# Mutating an antibody against a PTS EIIB type-3 domain

Our target is a PTS EIIB type-3 domain-containing protein: MKKALIMCAAGMSSSLMASKTTKYLNEKGYDIEVEATIAATASNLIKEAKYDLYMISPQAKMYYDKLKVLADGADRPLVMIPPQAYAPIPLGIGKLAKIVVDNIK

We start from this Fv, its chains numbered sequentially and prefixed H: and L: (target residues go unprefixed): VH: QITLKESGPTLVKPTQTLTLTCTFSGFSFSTDHVGVSWIRQPPGKALEWLASIYSDDTKLNNPSLKSRLTVTKDTSKNQVVLTMTNMDPVDTATYYCARMPTHMKSPDFNAIWGQGTLVTVSS VL: DIQMTQSPSSLSTSVGDRVTITCRASQDILYDLAWYQQKPGKAPKLLIYAIDVLASGVASRFSGSGSGTDFTFTISSLQPEDVATYFCQQAFTEVWTFGQGTKLEIK

A model of the two together, with the target as the first chain:
């Protein structure tokens, strides 16, 4: 099983996105779990390389430069989530799932 | 089962420092990825977020009040402490602490608040 | 800071009526909007998060809708126990901000 992490500002919609995207991926036959955390608290999770993909939500984009350096140091991919993929509706979930599949190592 | 309770003085004089303690049960900073936030509500006015502290000791303060606020935690006592300097009558409010939900796959964001404590600032 | 503006500031209506409250954000907050209920002398209670998702244990007569900057909270059939102040909150940024509230009363 591989794991991806959404890093957000406040955690409100990201937990919902993580849960729905995990269900979608599993229904499509991918053994991938998506979790969510607050970007402000994410540095150690990246340094410890606990996840196979790191994703920054639109509202947390100010953390990109700092967290990208950490992800590169841990040899793990880190990508921005576009606003269109950050919607807890079927279209947004499908777009986020594609980003996960295309980028997860 | 998860509860939070605010404690501290209910009356302070202008210029004094307010110290409030949030004591909680049903979760722990040592075993959970969690945060505790302080929010206040002046009588008849909107809620205002003050500060948050997380299990990893990350601290976030409202920028409009940042020089006046200190938030700390005592993991062994299940406590969070808010310190606010230079109190003024406009700081009269009910002060709440609240649990920040973890990322466990349960989206129970801001569902659990303490009952609040009224702090009056008067000369 | 993101300003949250509610309308109306107060509302008086009858049991069984449909209640609608609106909230406008000063910028796009995507899906990071919540609605709270607060009764006098009590802590706020979360009703709805992520625009339209009911919190655990919340009655189905409560609902939310909207997108971007314009959001609506609805009580489909007002009950006597729904007398309270209702307000929205954005959690798009780390600096949470709240609407000023709508006081709901029964005629």

Every structure and binding change here comes from a model's prediction of the interface, and nothing is measured.

## H:Y54→K/H:P107→R/L:F92→I

In silico, H:Y54→K/H:P107→R/L:F92→I should sharply lower affinity. In the starting design, H:Y54 rests against I38 and T41, L:F92 meets Q59, and H:P107 grazes helix residues S15 and L16. The variant cannot be placed reliably. Losing aromatic surface or loop rigidity could be responsible, and we keep the starting design.

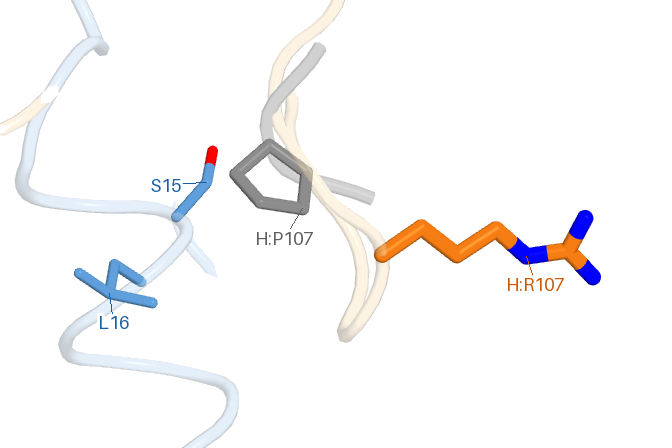
H:P107→R is overlaid on the earlier pose, with the old side chain gray, the new one orange, and target residues S15 and L16 blue. Throughout, dashed lines are the polar contacts of just the one model drawn; only those that persist from model to model count as bonds in the text.

## L:L30→K/L:D32→E

Judged against the running best, the L:L30→K/L:D32→E variant's predicted hold is firmer. In CDR-L1, the longer glutamate keeps aspartate's hydrogen bonds to S13 and Q59 and adds packing against S13. Lysine gives up leucine's contact with P58. Elsewhere, H:L60 gains A40 while L:E94 loses A9. We cannot divide the credit, and both mutations go forward.

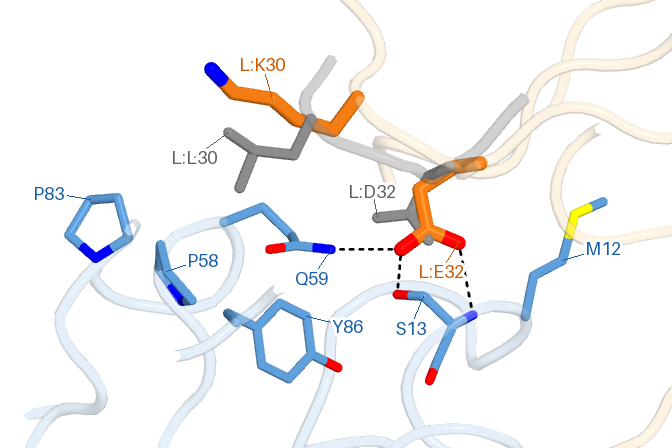
L:D32→E and L:L30→K appear with S13, P58 and Q59.

## H:T58→L/H:F109→W/L:L33→Y

Given H:T58→L/H:F109→W/L:L33→Y, the antibody is predicted to bind far worse. Beforehand, H:T58 lies against A40 and T41, while H:F109 presses on M12 and L:L33 just reaches it. No dependable complex emerges afterward. Every replacement is larger, so crowding is plausible, perhaps around M12.

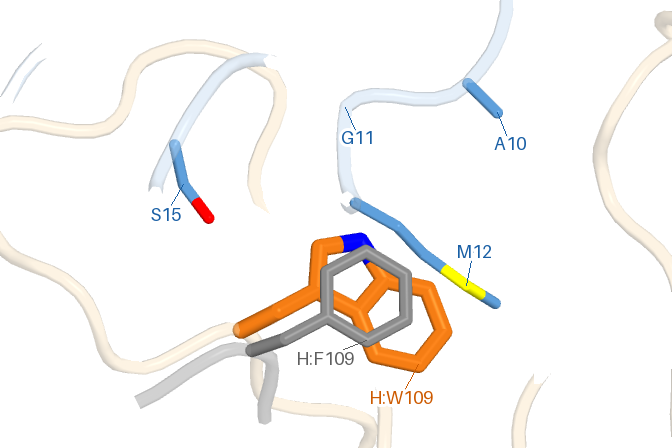
H:F109→W is shown beside A10, G11, M12 and S15.

## L:Y31→Q/L:L33→W

The modelled binding outlook for L:Y31→Q/L:L33→W is likely negative. The tyrosine covers A87 and P88 in a target loop. Glutamine keeps P88, trades A87 for S13, and hydrogen-bonds to the Y86 backbone. Tryptophan lacks even leucine's faint contact with M12. The new bond may not repay the lost ring, or tryptophan may strain CDR-L1.

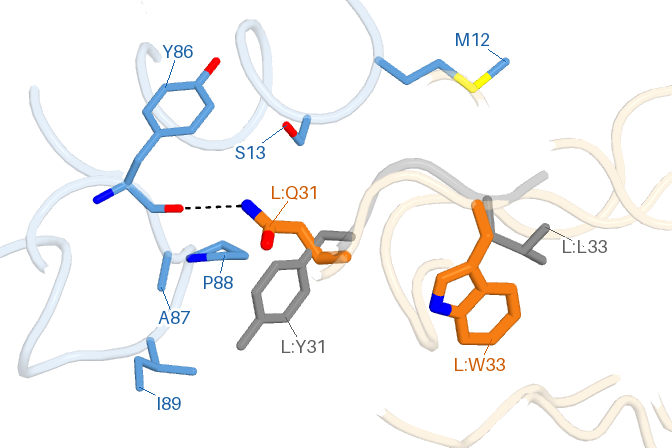
L:Y31→Q and L:L33→W appear with M12, S13, Y86, A87 and P88.

## H:P101→V/H:K105→N

In silico, H:P101→V/H:K105→N should greatly reduce affinity. Neither proline nor valine at H:101 steadily touches the target, and asparagine lies against E35 as lysine does. Elsewhere, L:A91 loses M12. These contacts hardly explain so large a drop; perhaps CDR-H3 needs proline's stiffness, or a positive charge near E35.

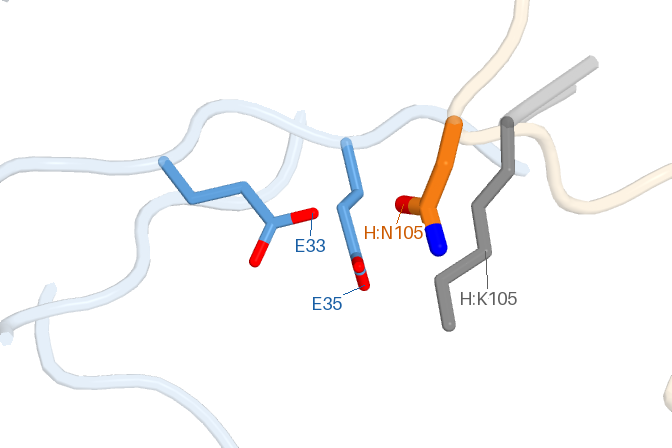
H:K105→N is shown with E33 and E35.

## H:M104→L/L:E32→D

Against the running best, the H:M104→L/L:E32→D variant's modelled hold is about the same. Leucine retains methionine's backbone hydrogen bond with A36 and adds contact with T37. Aspartate keeps the bonds to S13 and Q59 but loses the S13 packing. The effects may cancel, or both may be small. The running best stays.

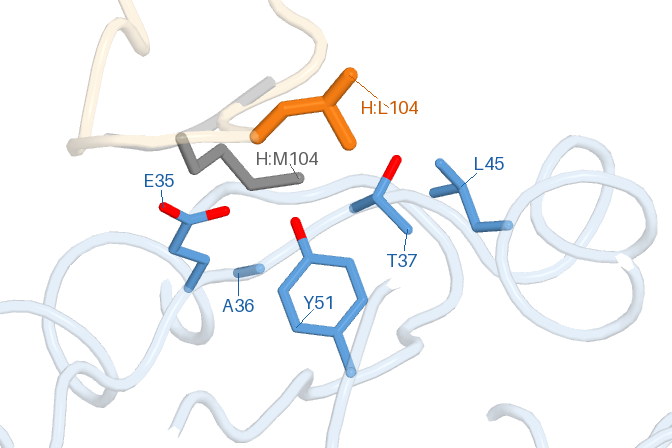
H:M104→L appears near A36 and T37, with the old binder overlaid on the new pose.

## H:H33→Y/H:L60→R/L:F92→Y

With H:H33→Y/H:L60→R/L:F92→Y, the antibody is expected to bind much more weakly. In the running best, H:H33 skims L45, H:L60 contacts A40, and L:F92 leans on Q59. The model finds no convincing arrangement for the variant, so we cannot tell which larger side chain causes trouble.

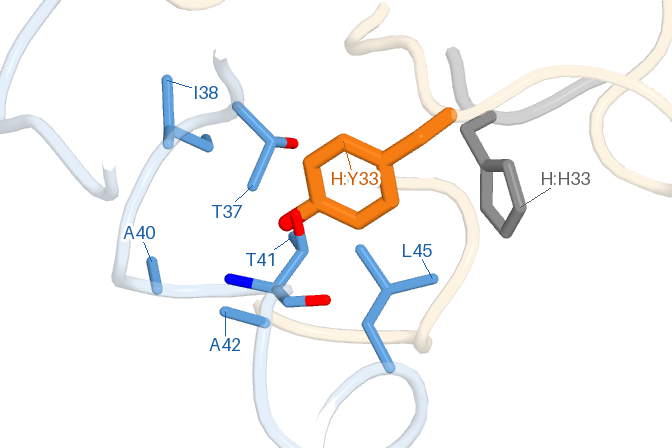
H:H33→Y is overlaid on the earlier pose near I38, T41 and L45.

## H:T58→H/L:A50→L/L:A91→W

For H:T58→H/L:A50→L/L:A91→W, the predicted binding outlook is strongly negative. H:T58 normally meets A40 and T41, L:A91 sits against M12, and L:A50 brushes M12 and L16. The variant's placement is uncertain. Enlarging both alanines may take away room that M12 needs, although the histidine could also contribute.

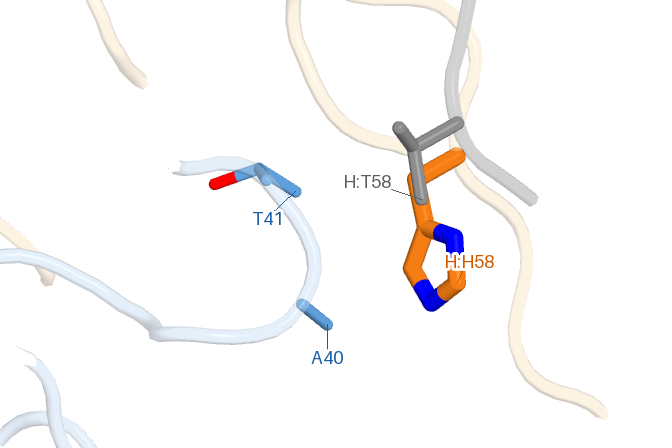
H:T58→H is shown beside A40 and T41.

## H:L60→R/H:M104→F/L:A91→G

In silico, H:L60→R/H:M104→F/L:A91→G should raise affinity. Arginine exchanges leucine's A40 contact for a hydrogen bond to Y63. Phenylalanine preserves the backbone bond with A36 and packs against G11, S15 and A36, small residues that plausibly leave room for a ring. Glycine eases off M12, only grazing it and A10.

Notice the neighbors in CDR-H3, too: H:T102 gains a backbone bond with I38, and H:H103 hydrogen-bonds to E35 and T37. The loop appears better seated along the target's strand. All three mutations go forward, including an arginine we last saw in a losing combination.

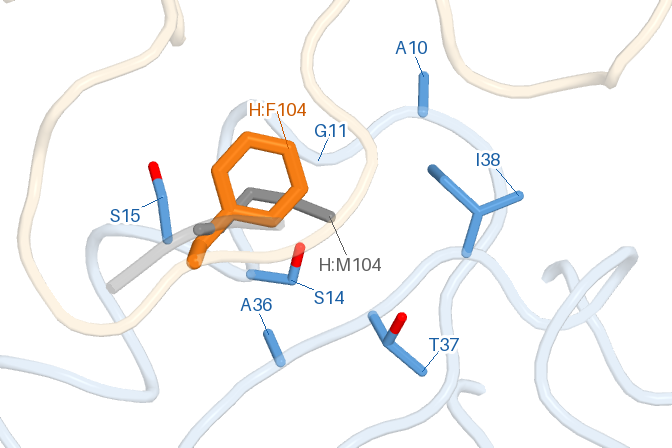
H:M104→F appears with G11, S15, A36, T37 and I38.

## H:H33→Y/H:D108→N

Compared with the new running best, the H:H33→Y/H:D108→N variant's expected hold is far looser. The original residues make only glancing contacts, H:H33 with L45 and H:D108 with S15, yet the variant yields no trustworthy complex. Tyrosine at H:33 again accompanies a large loss, which makes it suspect, but removing the aspartate's charge could also unsettle CDR-H3.

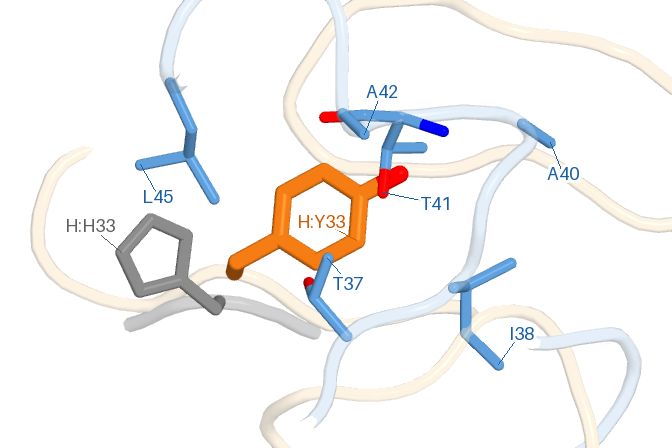
H:H33→Y is superimposed on the earlier pose beside T41, A42 and L45.

## H:H103→R/L:Y31→V

If we introduce H:H103→R/L:Y31→V, binding is predicted to be much worse. H:H103 packs against T37 and hydrogen-bonds to E35, T37 and Y51, while L:Y31 covers A87 and P88. The new contacts cannot be read with confidence. Arginine might suit E35's charge, but it probably cannot copy histidine's compact geometry, and valine offers less surface than tyrosine.

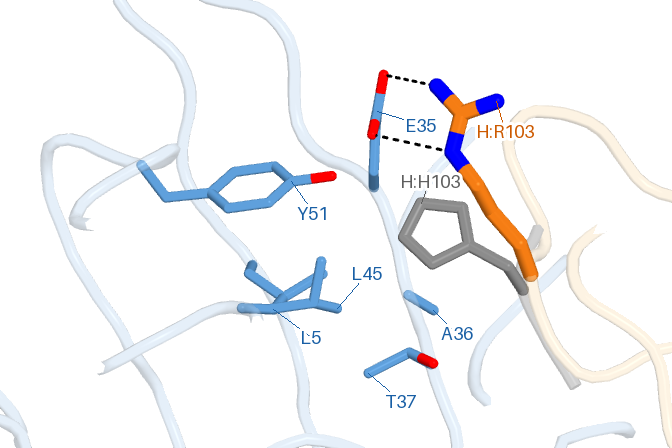
H:H103→R is shown with E35, T37 and Y51.

## H:F104→N/H:S106→G/L:E32→S

The computed binding outlook for H:F104→N/H:S106→G/L:E32→S is very poor. These mutations remove the ring lying on G11, S15 and A36, a serine skimming S15 and S19, and the carboxylate bonded to S13 and Q59. No reliable binding mode remains. The shorter side chains may fail to reach, and glycine may loosen the loop.

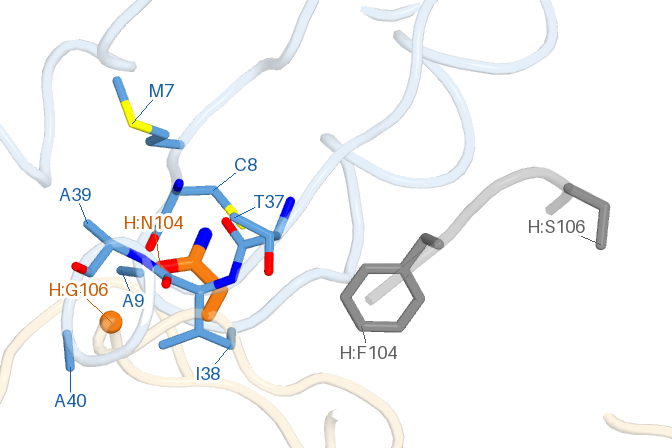
H:F104→N and H:S106→G are overlaid on the earlier pose, with M7, C8, A9, T37 and I38.

## H:G35→A/H:M100→F

In silico, H:G35→A/H:M100→F should increase affinity. Neither position steadily touches the target before or after, so contacts do not explain the gain. Alanine may restrict CDR-H1, and phenylalanine may improve packing at the base of CDR-H3. Both join the running best.

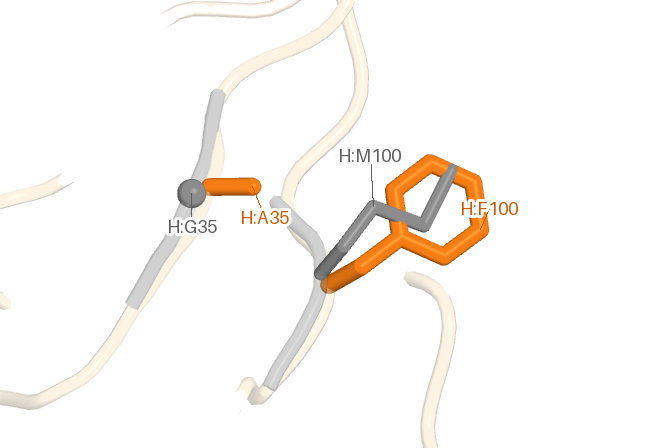
H:G35→A and H:M100→F are shown, with no target residue near enough to draw.

## H:H103→A/L:Y49→F

Judged against this running best, the H:H103→A/L:Y49→F variant's predicted grip is much looser. Alanine loses histidine's hydrogen bonds to E35, T37 and Y51 and scarcely reaches A36 and T37. In the light-chain framework, the ring at L:49 loses its hydroxyl and shifts from M12 to L16. The missing polar network is an appealing explanation, but either mutation could matter.

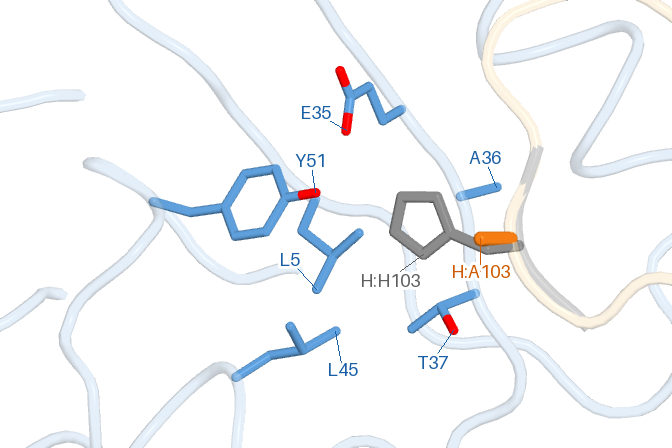
H:H103→A appears with E35, A36, T37 and Y51.

## L:A34→W/L:F92→Y

Given L:A34→W/L:F92→Y, the antibody is predicted to bind worse. Tryptophan keeps alanine's M12 contact and extends to G11, while H:F104 loses G11. Tyrosine at L:92 meets Q59 just as phenylalanine does. The tryptophan may be competing with the heavy chain for the same surface.

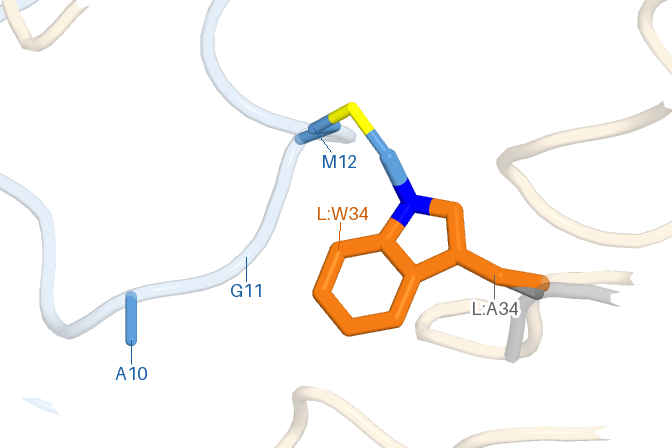
L:A34→W is shown beside A10, G11 and M12.

## L:E32→Y/L:Y49→F

For L:E32→Y/L:Y49→F, the predicted binding outlook is sharply negative. Tyrosine at L:32 packs against S13 and Q59 and still bonds to Q59, but loses glutamate's hydrogen bonds to S13. This time L:F49 stays on M12. The L:Y31 backbone gains a bond to S13, while L:E94 stops packing against Y63 and L:W96 leaves A10. The bulkier residue may displace the light chain, though L:Y49→F has now accompanied two large losses. Neither mutation is kept.

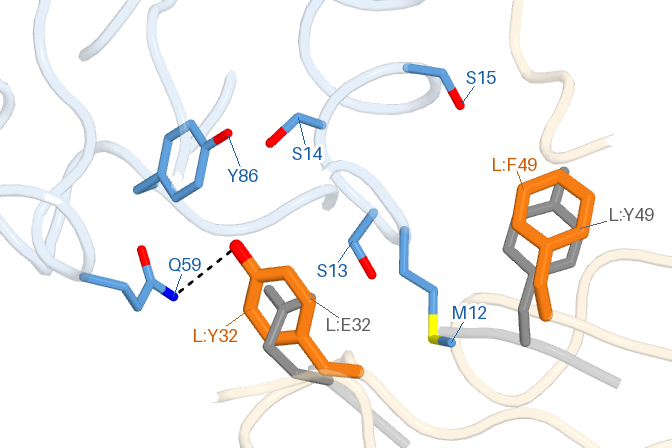
L:E32→Y and L:Y49→F appear with M12, S13 and Q59.

## The design with H:G35→A/H:L60→R/H:M100→F/H:M104→F/L:L30→K/L:D32→E/L:A91→G

Our overall best has a confidently modelled interface and is predicted to bind far better than the start: VH: QITLKESGPTLVKPTQTLTLTCTFSGFSFSTDHVAVSWIRQPPGKALEWLASIYSDDTKRNNPSLKSRLTVTKDTSKNQVVLTMTNMDPVDTATYYCARFPTHFKSPDFNAIWGQGTLVTVSS VL: DIQMTQSPSSLSTSVGDRVTITCRASQDIKYELAWYQQKPGKAPKLLIYAIDVLASGVASRFSGSGSGTDFTFTISSLQPEDVATYFCQQGFTEVWTFGQGTKLEIK

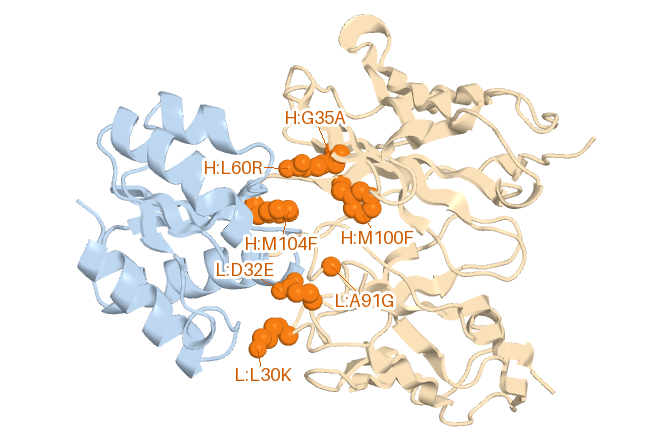
The final complex shows the target in pale blue and the binder in pale orange, with mutated side chains as orange spheres.

So what does this target want? Because every variant combines mutations, the preferences of single positions remain inferences.

Along the E35 to I38 strand, the predictions favor backbone pairing through H:T102 and H:F104, a hydrogen-bonding histidine at H:103, an aromatic ring at H:104, and a lysine at H:105 that forms a salt bridge with E35. Behind that loop, they favor H:A35 and H:F100 together.

Around M12, they favor the rings of H:F109 and L:Y49, with small residues at L:34, L:50 and L:91. S13 and Q59 pair with a carboxylate at L:32, while aromatic L:Y31 and L:F92 cover P88 and Q59 respectively. H:Y54, H:D56 and H:T58 gather around T41, and H:R60 and L:E94 supply hydrogen bonds to Y63.

The predictions disfavor combinations that add bulk around M12 or at H:33 and H:58, replace H:H103 or the CDR-H3 prolines, or remove the L:32 carboxylate or the L:Y49 hydroxyl.